Interviewer: The surface this minibinder covers is a group of strands and their flanking loops on the C2 domain of human BAI1-associated protein 3.

The target sequence is: RFGRLSVRCHYEAAEQRLAVEVLHAADLLPLDANGLSDPFVIVELGPPHLFPLVRSQRTQVKTRTLHPVYDELFYFSVPAEACRRRAACVLFTVMDHDWLSTNDFAGEAALGLGGVTGVARPQVGGG

The starting binder, 71 residues long, is: MKLSKEQKRRILLIYLAAKYNLFRFKDGLVVSVIFDSKMNKEIEELAEKKSDEEILELLDDSTFERYIKLQ

Predicted complex (target, then binder):
Amino acid sequence: RFGRLSVRCHYEAAEQRLAVEVLHAADLLPLDANGLSDPFVIVELGPPHLFPLVRSQRTQVKTRTLHPVYDELFYFSVPAEACRRRAACVLFTVMDHDWLSTNDFAGEAALGLGGVTGVARPQVGGG
Amino acid sequence: MKLSKEQKRRILLIYLAAKYNLFRFKDGLVVSVIFDSKMNKEIEELAEKKSDEEILELLDDSTFERYIKLQ
């Protein structure tokens, strides 16, 4: 059985930005003795050399759940050309918030950007 | 170009996510498997065994493109 992350992603050419929605996660692996977590998701673009000025963003923390619902939208101002490059991706890092110490890694997912709606180069005549 | 250990791991993560459990819908919805710490360690070890060229070829694999586009 696997934890799952549901997201939505598209590129908005007029605004020159990538839109990433973190919708929800399900069946997260518990990291504490109570079988529950306080999960949040860090969203970042990579590799860093393709997106050097882009800061990661993160969801709110959801308390005591293995099935957090976030429905949070993030924008990254980046050119579509960077999203078309080989290895261009969005990385989702699921963390378990711990108010007593550092946050713990709970898992990660990644999505290559080349197939994201709106990233492909528009068709042009004859060039 | 040389890839760092972390770059190789991230590329392999993208490839495996696309190959095994990435579901993509026309409205842009994607459902992805979350790779926990154990899976991540295994991915890291596998990535370290591969050359930079082998890793970069994963991003050109027609299987990878097919999985991304068929959803």

How do they meet?

Designer: Every structure and binding effect here is computed, and nothing is measured. On the binder's first helix, Arg9 and Arg10 form salt bridges with target Glu108 and Glu44, while Leu13 and Ile14 supply nonpolar contacts. A binder strand rests Val30 against target Val7 and Leu111, and binder Leu59 and Asp60 meet the target loop carrying Arg86 and Ala87.

Interviewer: With that as the working design, what do R9M and I14Q do?

Designer: They bring a large predicted loss. Binder Arg9 gives up the charge that pairs with target Glu108, and Ile14, against target Cys89, turns polar. Either could matter, but the mutant has no reliable placement to inspect.

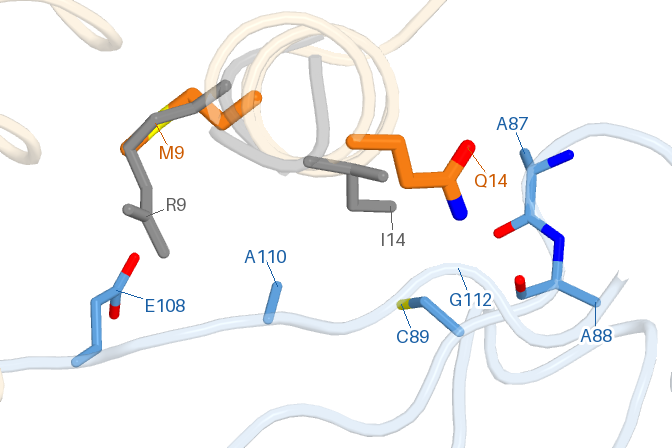
R9M and I14Q overlaid on the earlier pose near target Cys89 and Glu108, with old side chains gray, new ones orange and target residues blue. These views use one predicted model apiece and draw its polar contacts as dashes; the description keeps to bonds found in a majority of the models.

Interviewer: What about S32M and V33M, in the strand?

Designer: Predicted binding is sharply reduced. Both original residues only graze the target. Binder Met32 gains a backbone hydrogen bond with target Leu5 and contacts with Val7, Phe92, Ala109 and Leu111, while binder Met33 stays marginal. These added contacts don't explain the loss.

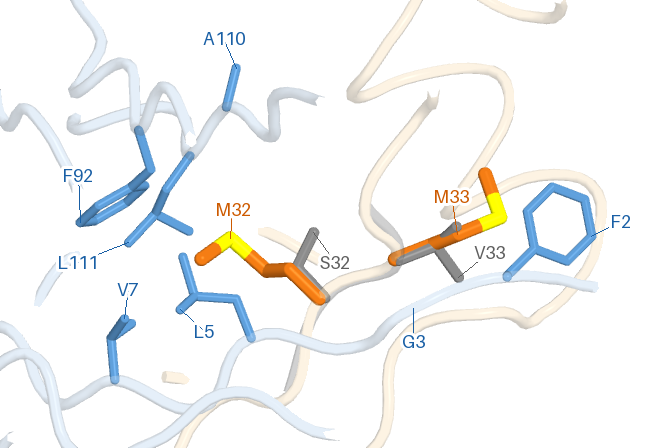
S32M and V33M beside target Phe2, Leu5, Val7 and Phe92.

Interviewer: And V31F with I34Y?

Designer: That pair is computed to be strongly unfavorable. Binder Val31 lightly touches target residues 4 to 6, and binder Ile34 skims target Gly3 and residues 106 to 108. Aromatic rings may be too bulky here, though the mutant's pose is too uncertain to tell.

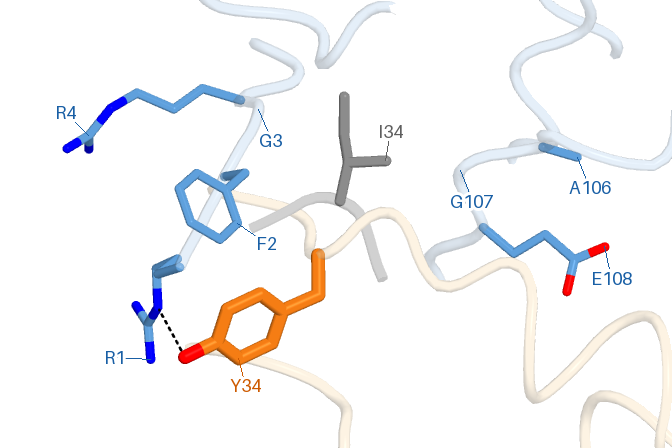
I34Y near target Gly3, Ala106, Gly107 and Glu108.

Interviewer: How does V30H fare alongside S32M?

Designer: The mutant is less likely to bind, by the model. Binder His30 keeps target Leu111 but trades packing against Val7 for a backbone hydrogen bond, and binder Met32 again reaches the nonpolar patch around target Phe92. The pose shifts, bringing binder Leu22 to target Arg4 and binder Asp36 to target Leu29. The contacts offer no clear cause.

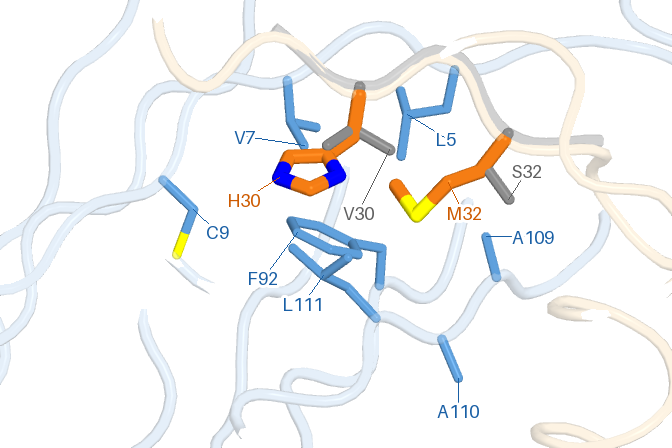
V30H and S32M with target Leu5, Val7, Phe92 and Leu111.

Interviewer: Suppose V30H comes with R24V instead?

Designer: The predicted loss is large, and no dependable pose emerges. Binder Arg24, in a loop, has no lasting target contact to lose. Putting polar histidine where valine meets target Val7 and Leu111 may be costly, but neither substitution is tested alone.

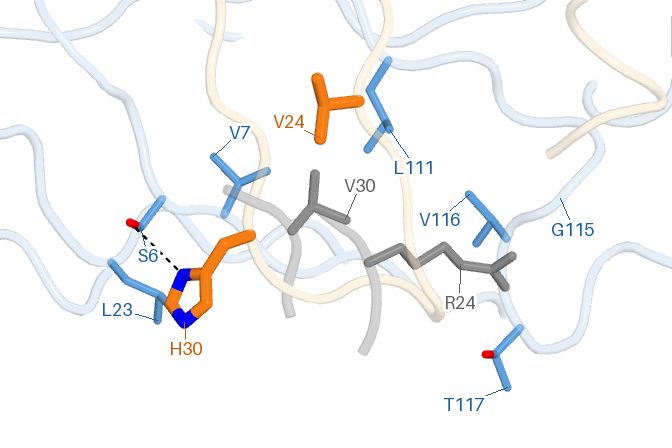
R24V and V30H near target Val7, Leu111 and Val116.

Interviewer: What happens with V33Q and I34H?

Designer: Predicted binding falls steeply. Both binder residues start in glancing contact with target Gly3 and Glu108. Valine and isoleucine favor strand geometry, so polar replacements might unsettle this segment, although the model cannot place the mutant with confidence.

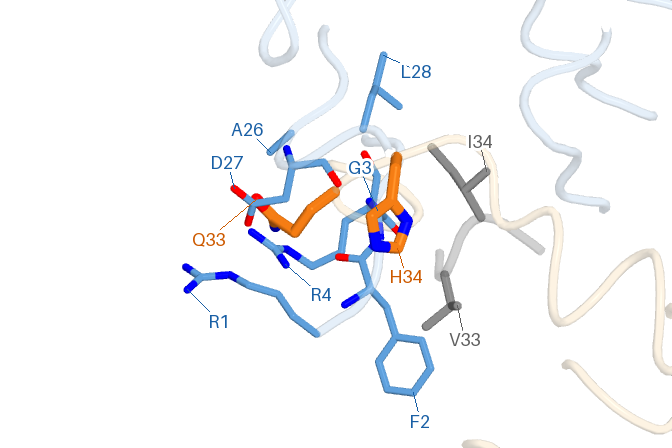
V33Q and I34H overlaid on the earlier pose near target Phe2, Gly3 and Arg4.

Interviewer: And the substitutions S4T and L59I?

Designer: They are computed to be very unfavorable, leaving no trustworthy pose. Binder Ser4 makes no steady target contact, while Leu59, on the third helix, leans on target Ala87. Those contacts don't account for so large an effect from such conservative changes.

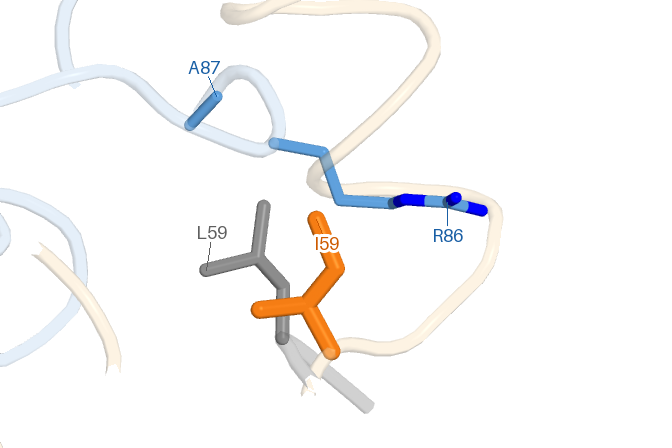
L59I overlaid on the earlier pose beside target Arg86 and Ala87.

Interviewer: What comes of L13F with D60E?

Designer: Predicted binding is improved, and this becomes the working design. Binder Leu13 touches target Glu108 and Ala110, whereas phenylalanine covers Leu91, Glu108 and Ala109, plausibly filling that surface better. Binder position 60 swaps its salt bridge with target Arg86 for a hydrogen bond to that residue's backbone.

The strand also settles differently: binder Leu29 and Val31 pair backbones with target Val7 and Leu5, and binder Val30 now meets target Arg4. Neither substitution can take the credit alone.

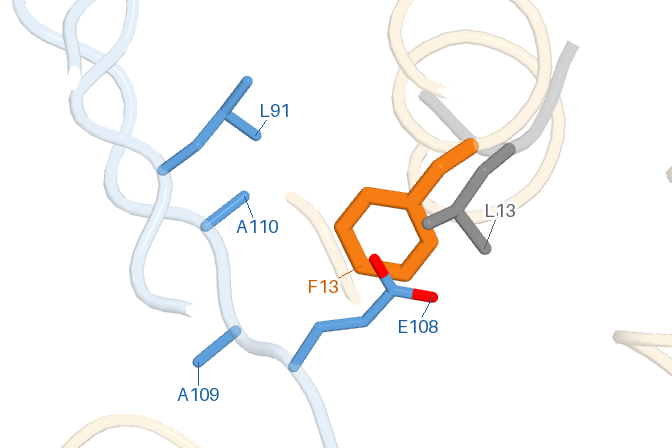
L13F with target Leu91, Glu108, Ala109 and Ala110, the old binder overlaid on the new pose.

Interviewer: From there, what do Q7A and E60N do?

Designer: Predicted binding is essentially unchanged, so the working design stays. Binder Ala7 touches target Pro48 as glutamine does, and binder Asn60 keeps the hydrogen bond to target Arg86, suggesting that bond needs no negative charge. Elsewhere, binder Arg24 gains backbone bonds with target Ala110 and Gly112, while binder Val31 and Val33 lose some packing.

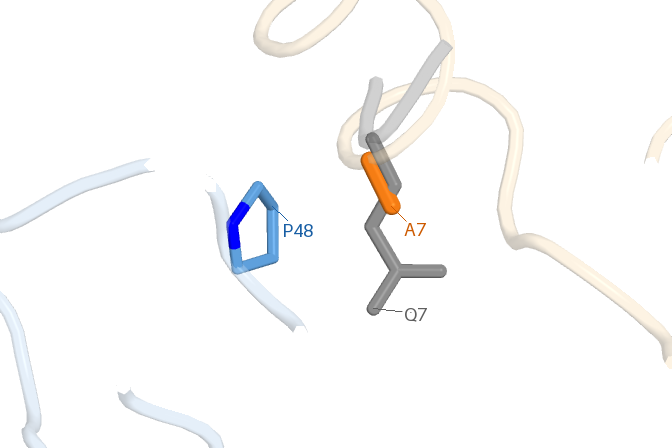
Q7A beside target Pro48.

Interviewer: How about V33W and L56T?

Designer: That mutant is far less likely to bind, by the model. Binder Val33 now pairs backbones with target Gly3 and nestles among Arg4, Leu5, Val94 and Gly107. Tryptophan leaves target residues 3 to 5 for Glu108 and Ala109, perhaps for lack of room. Binder Thr56 also loses leucine's contact with target His49, so either substitution may contribute.

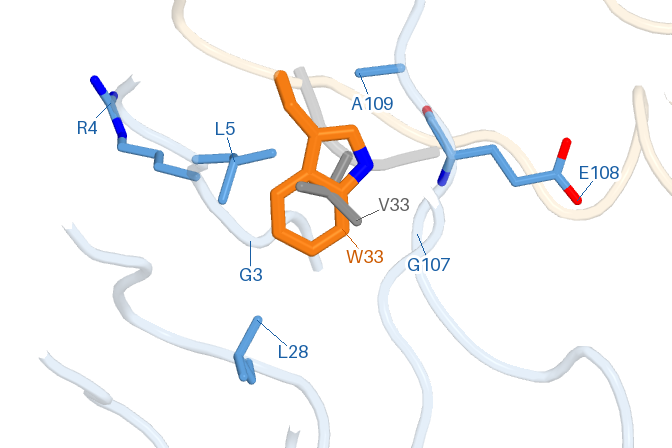
V33W among target Gly3, Leu5, Gly107 and Glu108.

Interviewer: And R10L together with E60R?

Designer: A large predicted loss follows, with no credible pose. Leucine cannot reproduce binder Arg10's salt bridge with target Glu44, and binder Arg60 would bring a positive charge near target Arg86. Both lost attraction and added repulsion are plausible causes.

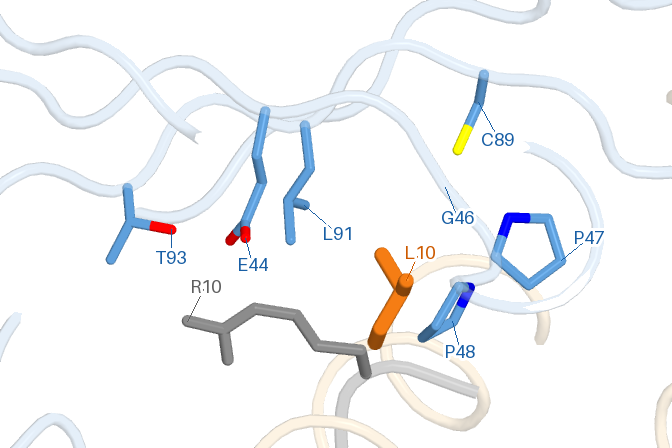
R10L near target Glu44, Pro48 and Leu91.

Interviewer: What about L29N and L59V?

Designer: They are computed to be strongly favorable, and both enter the working design. Binder Leu29, in the loop before the strand, lies against target Val7 and Arg8. Asparagine keeps the backbone pairing with Val7 and replaces that packing with hydrogen bonds to target Ser6 and the Val7 backbone, so a polar amide seems to suit this strand edge.

Binder Val59 retains leucine's contacts with target Pro47 and Ala87. Binder Phe23 gains target Ala87 and a backbone bond with Gly112, and binder Phe25 reaches target Val7, though some contact with target His49 and Arg86 goes. Position 29 changes more visibly, but its effect isn't isolated.

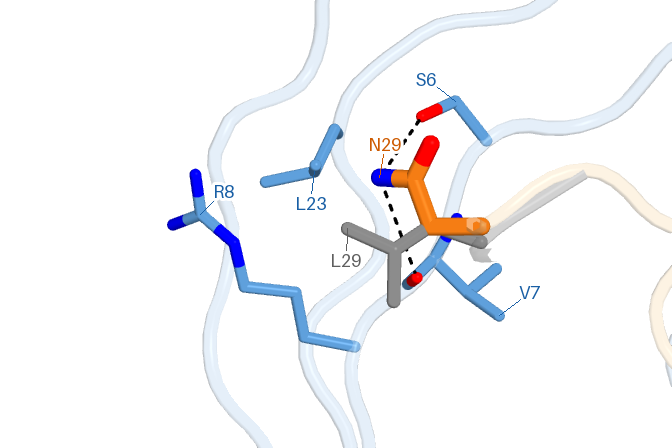
L29N beside target Ser6, Val7 and Arg8.

Interviewer: How does that design respond to V30H and V31F?

Designer: Its predicted binding is greatly reduced. Binder His30 only brushes target Arg4, where valine sits firmly. Binder Phe31 keeps the backbone bond with target Leu5 and contact with Leu111, but its side chain leaves Leu5 and Ala109 for Val7. Binder Phe25 loses that same Val7, suggesting the rings compete for space.

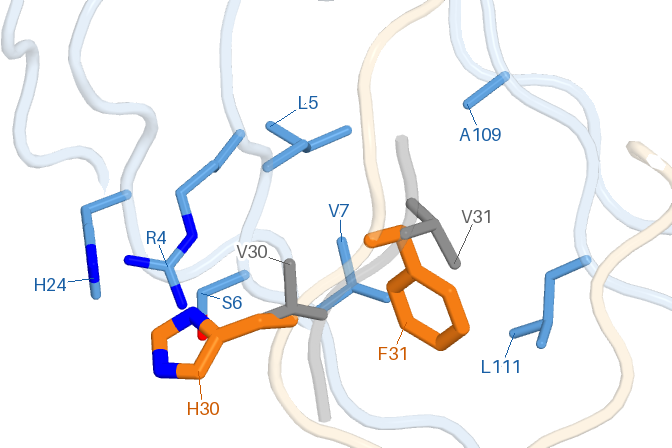
V30H and V31F with target Arg4, Leu5, Val7 and Leu111.

Interviewer: What do V31F and I34Y do in this background?

Designer: They give a predicted loss. Binder Phe31 again turns to target Val7, now without the Leu5 backbone bond. Binder Ile34 touches target Phe2 and pairs backbones with Glu108, and tyrosine exchanges both for contact with target Arg4. The strand appears less securely anchored at both positions.

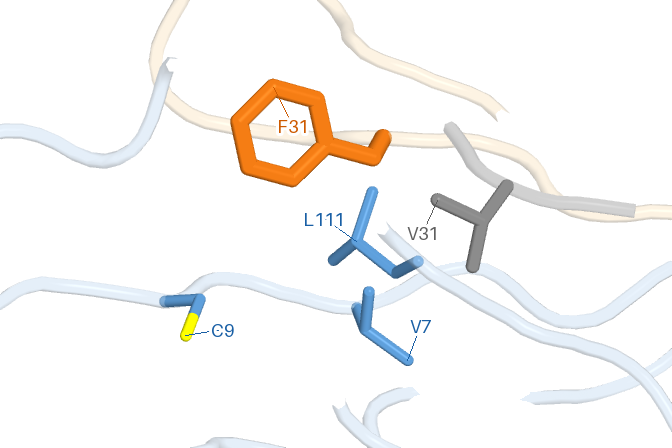
V31F near target Val7, Cys9 and Leu111, the old binder overlaid on the new pose.

Interviewer: And V31F paired with Y67Q?

Designer: This is computed to be unfavorable. Binder position 67, on the fourth helix, has no persistent target contact either way. Binder Phe31 loses valine's backbone bond and packing, merely skimming target Arg4 and Ala109. As in the previous two mutants, binder Leu22, Phe23 and Phe25 lose contacts. That points toward V31F, although Y67Q could affect the binder's own fold.

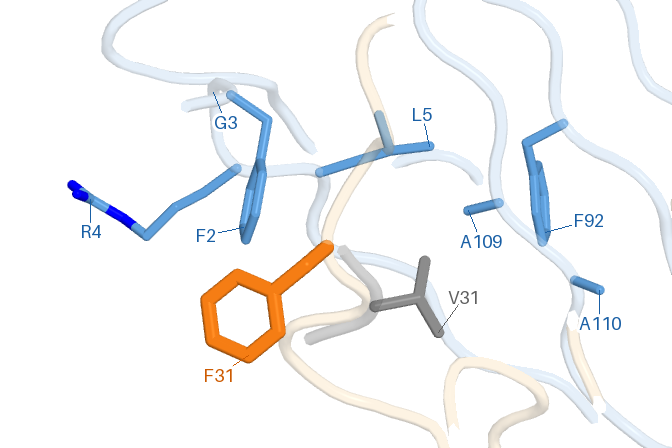
V31F near target Arg4, Leu5 and Ala109.

Interviewer: What is the effect of V31I with L56D?

Designer: By the model, binding is much less likely, and no reliable pose remains. Isoleucine adds bulk where binder Val31 fits among target Leu5, Ala109 and Leu111. Aspartate, charged and poor at forming helices, replaces the helical leucine touching target His49. Either could be responsible.

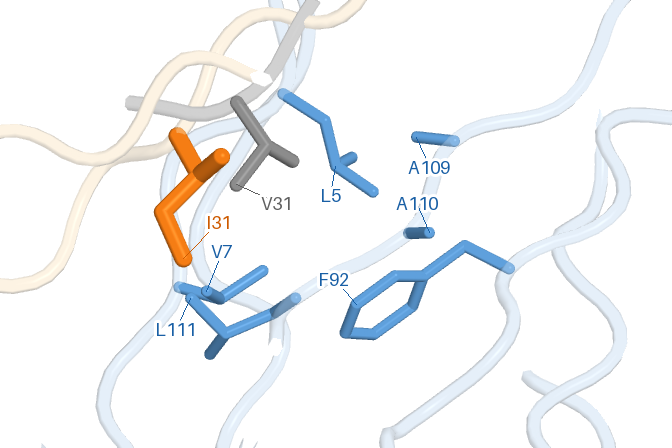
V31I overlaid on the earlier pose among target Leu5, Ala109 and Leu111.

Interviewer: Which design comes out best overall?

Designer: The one carrying L13F, L29N, L59V and D60E, a large predicted gain over the start, with a confidently modelled interface.

Its sequence is: MKLSKEQKRRILFIYLAAKYNLFRFKDGNVVSVIFDSKMNKEIEELAEKKSDEEILELVEDSTFERYIKLQ

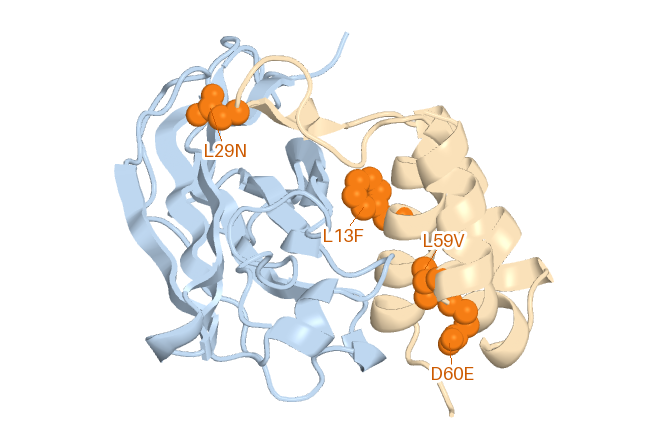
The whole final complex, with the target pale blue, the binder pale orange and side chains that differ from the start as orange spheres.

Interviewer: So what does this target want from a binder?

Designer: The predictions favor an extended binder segment whose backbone pairs with target Gly3, Leu5, Val7 and Glu108. It carries polar Asn29 beside target Ser6, then compact nonpolar side chains at binder positions 30, 31, 33 and 34. Nearby, binder Phe23 and Phe25 cover nonpolar patches around target Ala87 and Val7.

On the helices, they favor a positive Arg10 facing target Glu44, an aromatic Phe13 over target Leu91, and keeping binder Arg9 charged and Ile14 and Leu56 nonpolar. Binder position 60 appears to accept glutamate or asparagine.

They disfavor mutants with bulky or polar replacements along the strand, most consistently phenylalanine at binder position 31, and those that remove the first helix's salt bridges or add positive charge near target Arg86. Because the substitutions all come in pairs, each preference at a single position remains an inference.